# Fitting a minibinder to a MarR family regulator

This site poses a mixed chemical problem. The target, a MarR family DNA-binding transcriptional regulator from Bacillota, presents greasy helical patches interspersed with lysines and arginines, so a binder has to cover hydrocarbon while accommodating positive charge. All structures and binding outcomes here come from computation, and none has been measured.

Target sequence: MKEMDKMSPDNNREIILQLICFAIKHRKIMQHYLDKTGVYQAQHRLLIEVFQNPSASQNDLARSMEVSPATIAVALKKLEKGGYIHREMDEGDNRFNKITLTEKGNRVVEQSRKIFETTNQKVFEGFTEDEKSVLLTLLQKLNHNLTKMEDEIKTEKRKDSKL

Starting minibinder, 89 residues: MSSSIYYEIFLKIIREILRRFKKKMSEKKLKRIEKLFLKLADYMDENGLFDGPNGINDIFMIMSSFFDDEDDYELVEDVFELFLREAYQ

Predicted complex (target, then binder):
């Protein structure tokens, strides 16, 4: 009976809390260092995506950023007004098909990529390569379990919607 | 143009969050935060942003598109942080 029902410290809950705290702190610290670039972290992410996909359409960016069409539209409009991107309209269609960085946009991407690199080097200060490798493997294992749960949820929704 | 049902739900949620944190902030700060959320809600309604996915990526990208003032952005971000910390406890 049962000693099994009386848990030692709940490491699962504590681990999840640490991951949440890390994500919150990392985001705030990164935003602090990005303040000098004139863009927010979400805008920096979008500019990086444009840099990496130099002929991306607006729809391509919405898909890769995993945001709605309405969300990407307001974000690109703001960046265009700020002079960071140029948008070319499709022939006979008012939707934009080609998004490219301006010279100003490229400078911000270069600056912010250095900020991310330097800051993340500080985040991992004192870690050995073996410690980073083990951590990566463990985080991938957690994410794999979440992906399985996401797939199970999608299957349940399809099964329900067939009726 | 009428407000979406999600606009009304958003405002209700924000007021509940602010009620929970009443003791953690000054009355002046709470009023400022409420004003910023009302402006954000209007922006979202006007741009059809309540009709799309409601993921975390959307929320931060929308906030970055709306706010020009870093201090205003940080006030709204701080509310989300408080909500996350309390919701997990």

Initially, the binder's third helix lies against target Val67, Thr71, Val74 and Ala75, while its fourth runs past target Tyr40, Lys28, Ile24 and Ile20. Every replacement is in the binder, and each mutant is compared with the parent, meaning the best design so far.

## 1. Ser65Ala and Asp78Ser

Binder Ser65, in helix 3, rests on target Val74 and hydrogen-bonds through its backbone to target Lys78. Binder Asp78, in helix 4, forms a salt bridge with target Lys28.

Predicted binding is essentially unchanged, so the parent stays. Ala65 keeps both interactions, neither of which needs a hydroxyl. Ser78 loses the bridge, while binder Gln89 gains a backbone hydrogen bond to target Arg13. Small effects may be cancelling.

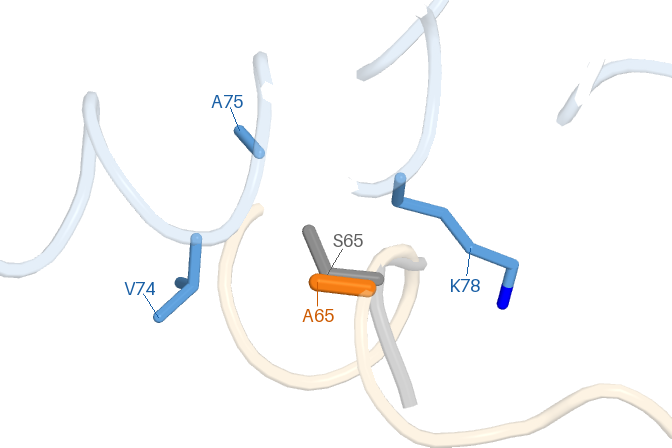
Ser65Ala near target Val74, Ala75 and Lys78, with the old side chain gray, the new one orange and target residues blue. Here and below, any dashes link polar atoms that lie close in one sampled model; the text follows the consensus of the predictions, so the two can differ.

## 2. Met61Ile and Asp69Met

Met61 reaches from helix 3 to target Val67, Thr71 and Ala75. The binder's loop residue Asp69 only grazes target Tyr40.

This pair is predicted to diminish binding sharply and is dropped. Ile61 touches target Ala42 and Thr71, Met69 lies along target Asp35 and Gly38 through Tyr40, and the binder shifts, pulling its Asn47 and Leu49 off target Val74. Branched isoleucine may fit poorly where flexible methionine sat, or the new methionine may drag the binder over.

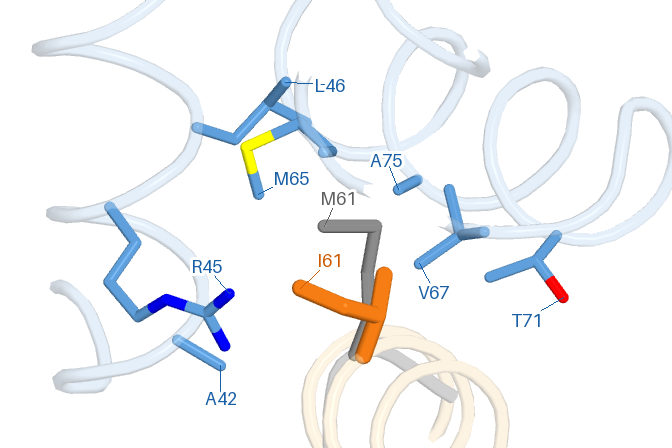
Met61Ile among target Ala42, Leu46, Val67, Thr71 and Ala75.

## 3. Ser65Ala and Glu81Asp

Binder Ser65 again starts against target Val74 and Lys78. Glu81, in helix 4, leans on target Ile24 and pairs with target Lys28.

The combination is computed to be favorable and becomes the parent. Ala65 preserves its contacts, and the Gln89 bond to target Arg13 reappears. Asp81 stays on Ile24 but switches its salt bridge to target Arg27. The shorter acid may spread charge pairing better, since binder Asp78 already serves Lys28, although neither replacement is tested alone.

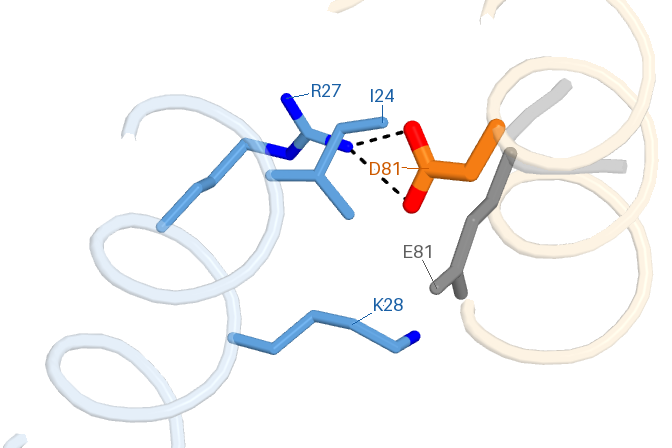
Glu81Asp beside target Ile24, Arg27 and Lys28.

## 4. Glu70Lys and Asp78Ser

Glu70, in helix 4, touches target Tyr40 and sits near the like charge of target Asp35. Binder Asp78 bridges to target Lys28.

The mutant is computed to be neutral and is not kept. Lys70 pairs with Asp35, but Ser78 makes no lasting contact, and binder Glu74 now lies near Asp35. One ion pair is effectively traded for another.

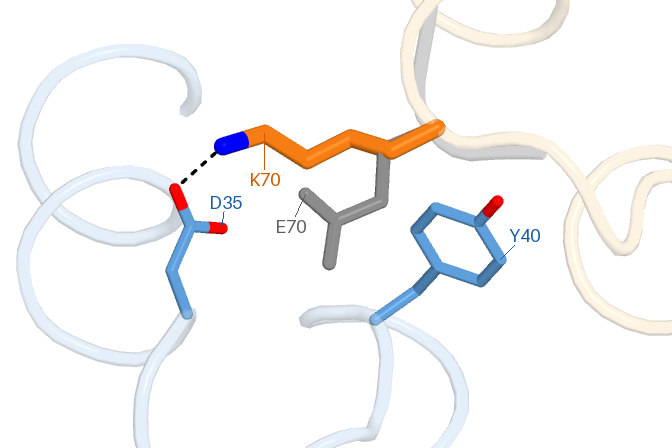
Glu70Lys with target Asp35 and Tyr40.

## 5. Asp51Lys, Glu70Lys and Glu77Thr

The binder's loop residue Asp51 has no stable target partner, Glu70 neighbors target Asp35 and Tyr40, and Glu77 in helix 4 bridges target Arg27 and Lys28.

No real change in binding is predicted, and the parent stands. Lys51 remains unengaged, Lys70 pairs with Asp35, and Thr77 gives up both bridges. Binder Asn57 gains a hydrogen bond to the backbone of target Met65. Again, gains may offset losses.

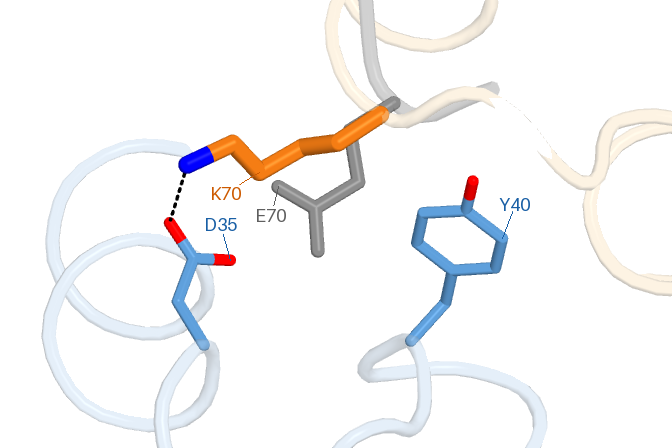
Glu70Lys, in this triple mutant, near target Asp35 and Tyr40.

## 6. Tyr43Arg and Leu84Glu

Tyr43 in helix 2 brushes target Val74, and Leu84 in helix 4 brushes target Ile24.

Together the replacements are computed to be strongly unfavorable and are discarded. The binder finds no reliable placement, so there are no new contacts to interpret. Both put charge where a large hydrophobic side chain was, which could disturb the binder's own packing or penalize burial against the target.

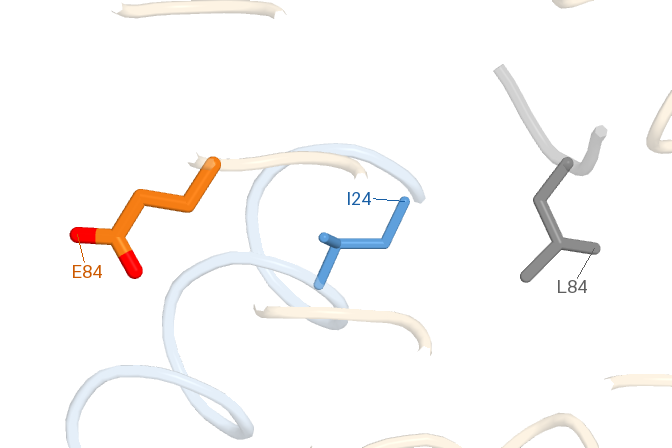
Leu84Glu near target Ile24, with the mutant overlaid on the parent's pose.

## 7. Ser3Gly and Glu70Lys

Ser3, at the binder's N-terminus, is clear of the target. Glu70 still sits by target Asp35 and Tyr40.

Predicted binding holds level, and the parent is retained. Gly3 contacts nothing, and Lys70 again bridges to Asp35. With no other bridge sacrificed, this suggests the new pair is worth little, perhaps because water competes well for these charges.

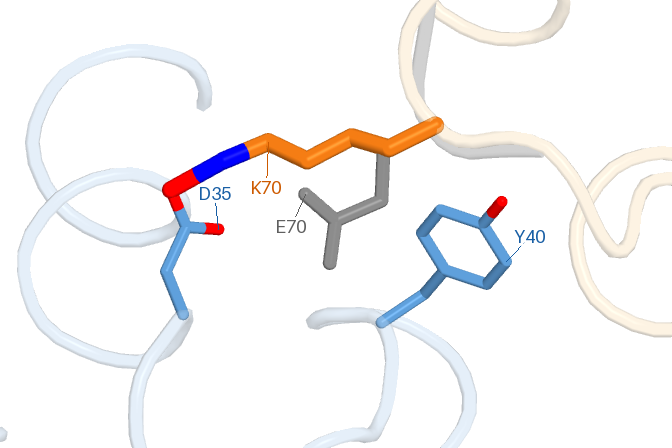
Glu70Lys alongside target Asp35 and Tyr40.

## 8. Phe66Tyr and Arg85Leu

Phe66 in helix 3 makes glancing contact with target Lys78, and Arg85 in helix 4 lies on target Ile24.

The pair is computed to be neither favorable nor unfavorable and is set aside. Tyr66 and Leu85 keep the same partners, so arginine's hydrocarbon stem may already do what leucine can. Elsewhere, binder Asp58 lets go of target Val67 and Ser68, while binder Asn54 and Asn57 engage that loop.

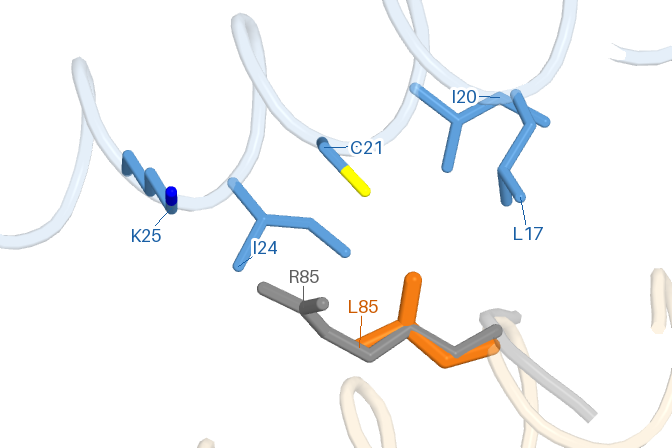
Arg85Leu near target Ile20, Cys21, Ile24 and Lys25.

## 9. Met61Leu and Asp78Glu

In this parent, binder Met61 touches target Met65, Val67, Thr71 and Ala75, and binder Asp78 pairs with target Lys28.

Binding is predicted to stay about the same, so neither is adopted. Leu61 keeps Val67, Thr71 and Ala75, exchanging Met65 for target Ala42 and Leu46. Leucine, which branches farther from the backbone than isoleucine, appears to fit this hollow. Glu78 loses the bridge despite keeping the charge.

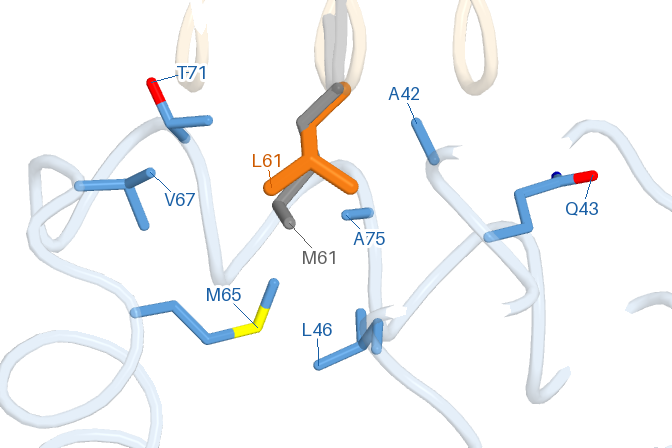
Met61Leu among target Ala42, Leu46, Met65, Val67, Thr71 and Ala75.

## 10. Gly48Met and Tyr73Trp

The binder's loop residue Gly48 skims target Ala70, while Tyr73 in helix 4 rests against target Tyr40.

The mutant is predicted to diminish binding greatly and is rejected. No dependable bound arrangement emerges. The loop may need glycine's backbone freedom, or tryptophan may be too bulky beside Tyr40, but the two cannot be separated here.

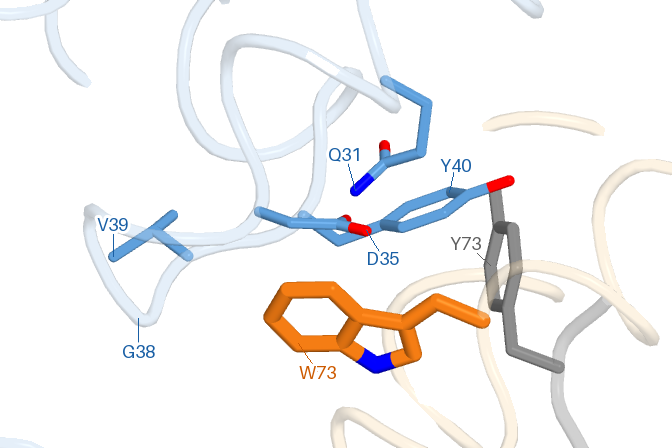
Tyr73Trp near target Gln31, Asp35, Gly38, Val39 and Tyr40.

## 11. Asp68His, Tyr73Trp and Glu77Asp

The binder's loop residue Asp68 bridges to target Lys78, Tyr73 contacts target Tyr40, and Glu77 pairs with target Arg27 and Lys28.

These replacements are computed to be unfavorable, leaving the parent in place. His68 trades the bridge for a hydrogen bond to target Gln43 and packing on target Lys78 and Tyr84. Trp73 spreads over target Gly38 through Tyr40, and Asp77 keeps its bridges. Binder Asn47 and Leu49 leave target Val74, so the added contacts may come at the expense of the original fit.

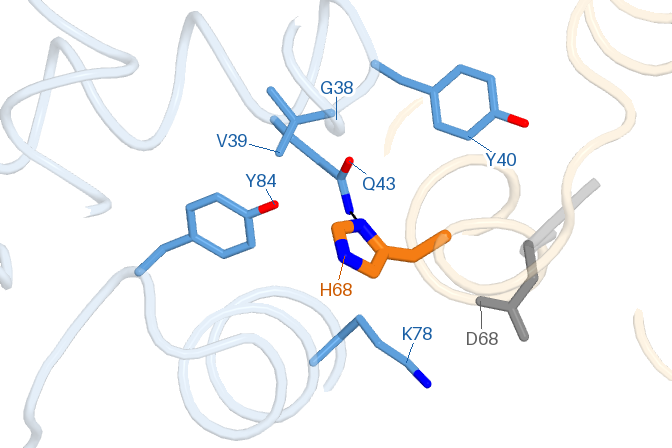
Asp68His near target Tyr40, Gln43, Lys78 and Tyr84.

## 12. Tyr73Trp and Tyr88Leu

Binder Tyr73 sits on target Tyr40. Tyr88, near the end of helix 4, covers target Ile16, Leu17 and Ile20.

A large drop in binding is predicted, and the mutant is abandoned. Trp73 still touches Tyr40, but binder Phe67 moves its backbone hydrogen bond from Tyr40 to target Lys78. Leu88 reaches only Ile20, probably leaving hydrophobic surface exposed. Tryptophan is also suspect, since every mutant carrying it fares worse.

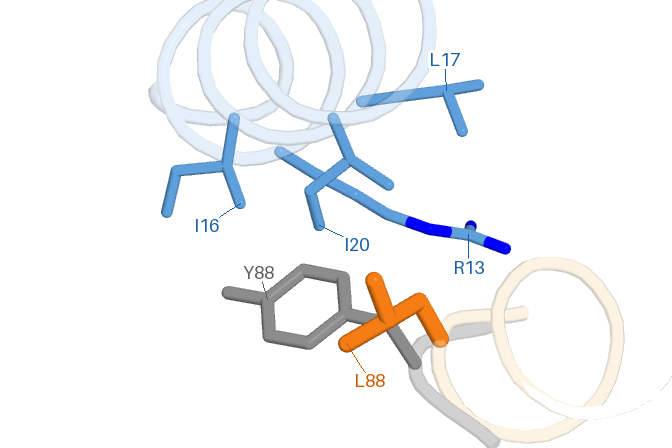
Tyr88Leu beside target Arg13, Ile16, Leu17 and Ile20.

## 13. Lys29Glu, Asn54Ile and Glu70Pro

Lys29 in helix 2 has no steady target contact, loop residue Asn54 grazes target Ser68 and Thr71, and Glu70 lies by target Asp35 and Tyr40.

This trio is predicted to boost binding and becomes the parent. Glu29 and Ile54 make no lasting contacts, and Pro70 only skims Tyr40. Binder Leu49 gains target Thr71 and binder Ala65 packs against target Lys78, while Asp58 loses a hydrogen bond to target Ser68. The contacts offer no clear explanation. Proline might steady the start of helix 4, but relieving repulsion seems insufficient, since Lys70 does that too.

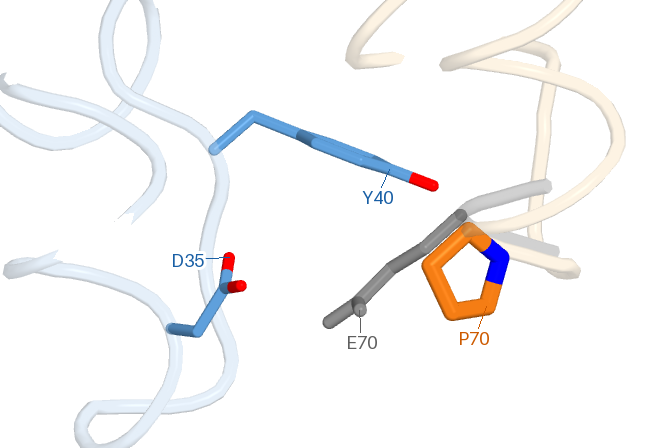
Glu70Pro with target Asp35 and Tyr40.

## 14. Ser4Lys, Pro70Lys and Arg85Lys

Ser4, near the binder's N-terminus, has no target partner. Pro70 brushes target Tyr40, and Arg85 lies on target Ile24.

The result is computed to be neutral, so the parent remains. Lys4 stays free, Lys70 bridges to target Asp35, and Lys85 keeps the Ile24 contact. Proline thus appears replaceable, which weakens the case for crediting it with the preceding gain.

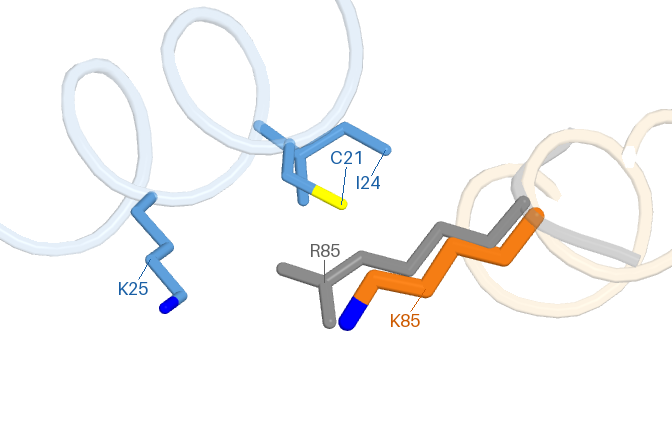
Arg85Lys near target Cys21, Ile24 and Lys25.

## 15. Asp68Ser, Glu77Lys and Arg85Met

Binder Asp68 pairs with target Lys78, Glu77 with target Arg27, and Arg85 rests on target Ile24.

The set is predicted to diminish binding and is not carried forward. Ser68 loses its bridge, binder Ala65 loses its packing on Lys78, and Lys77 puts positive charge beside Arg27. Met85 extends to target Ile20 and Cys21, but that packing apparently cannot offset the poorer electrostatics.

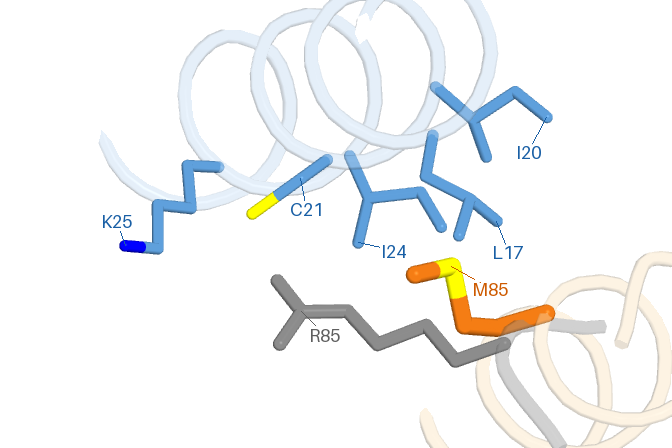
Arg85Met among target Leu17, Ile20, Cys21, Ile24 and Lys25.

## 16. Asp51Lys and Glu77Thr

Binder Asp51 remains out of steady contact, while Glu77 bridges to target Arg27.

Predicted binding hardly moves, and the parent is kept. Neither new side chain engages the target, though binder Asn57 bonds to the backbone of target Met65 and Asp81 touches target Lys28. The Glu77 bridge looks dispensable, which points to charge reversal or the loss of Asp68 as the previous mutant's problem.

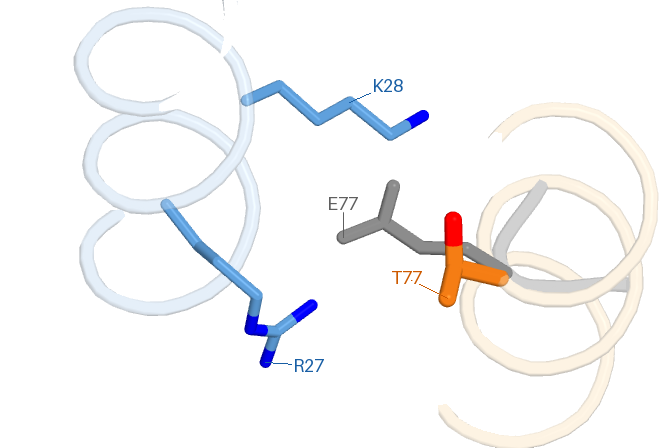
Glu77Thr beside target Arg27 and Lys28.

## What this target wants

The best design is mutant 13, carrying Lys29Glu, Asn54Ile, Ser65Ala, Glu70Pro and Glu81Asp. It is predicted to bind far better than the starting design, with a confidently modelled interface.

Final sequence: MSSSIYYEIFLKIIREILRRFKKKMSEKELKRIEKLFLKLADYMDENGLFDGPIGINDIFMIMSAFFDDPDDYELVEDVFDLFLREAYQ

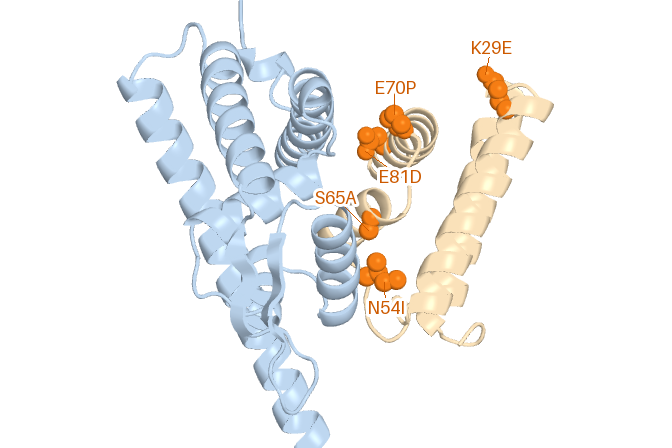
The final complex, with the target pale blue, the binder pale orange and side chains that differ from the start as orange spheres.

The predictions favor hydrophobic coverage of both patches. Binder position 61 suits methionine or leucine near target Leu46, Val67, Thr71 and Ala75, flanked by Leu49, Ile62 and a small residue at 65 along target Thr71 and Val74. Binder Asp58 adds hydrogen bonds to target Ser68 and Thr71. Tyrosines are preferred at 73, against target Tyr40, and at 88, across target Ile16, Leu17 and Ile20.

Acids are favored opposite the target's basic residues, particularly binder Asp68 at target Lys78 and Asp81 at target Arg27. The bridges from binder positions 77 and 78 seem individually expendable, pairing with target Asp35 adds little, and position 85 accepts arginine, lysine or leucine against target Ile24.

The computed losses all involve combined replacements, so the warnings are tentative. They argue against isoleucine at binder position 61, methionine at 48 or 69, tryptophan at 73, shrinking 88, charging 43 or 84, removing the acid at 68, and placing lysine opposite target Arg27.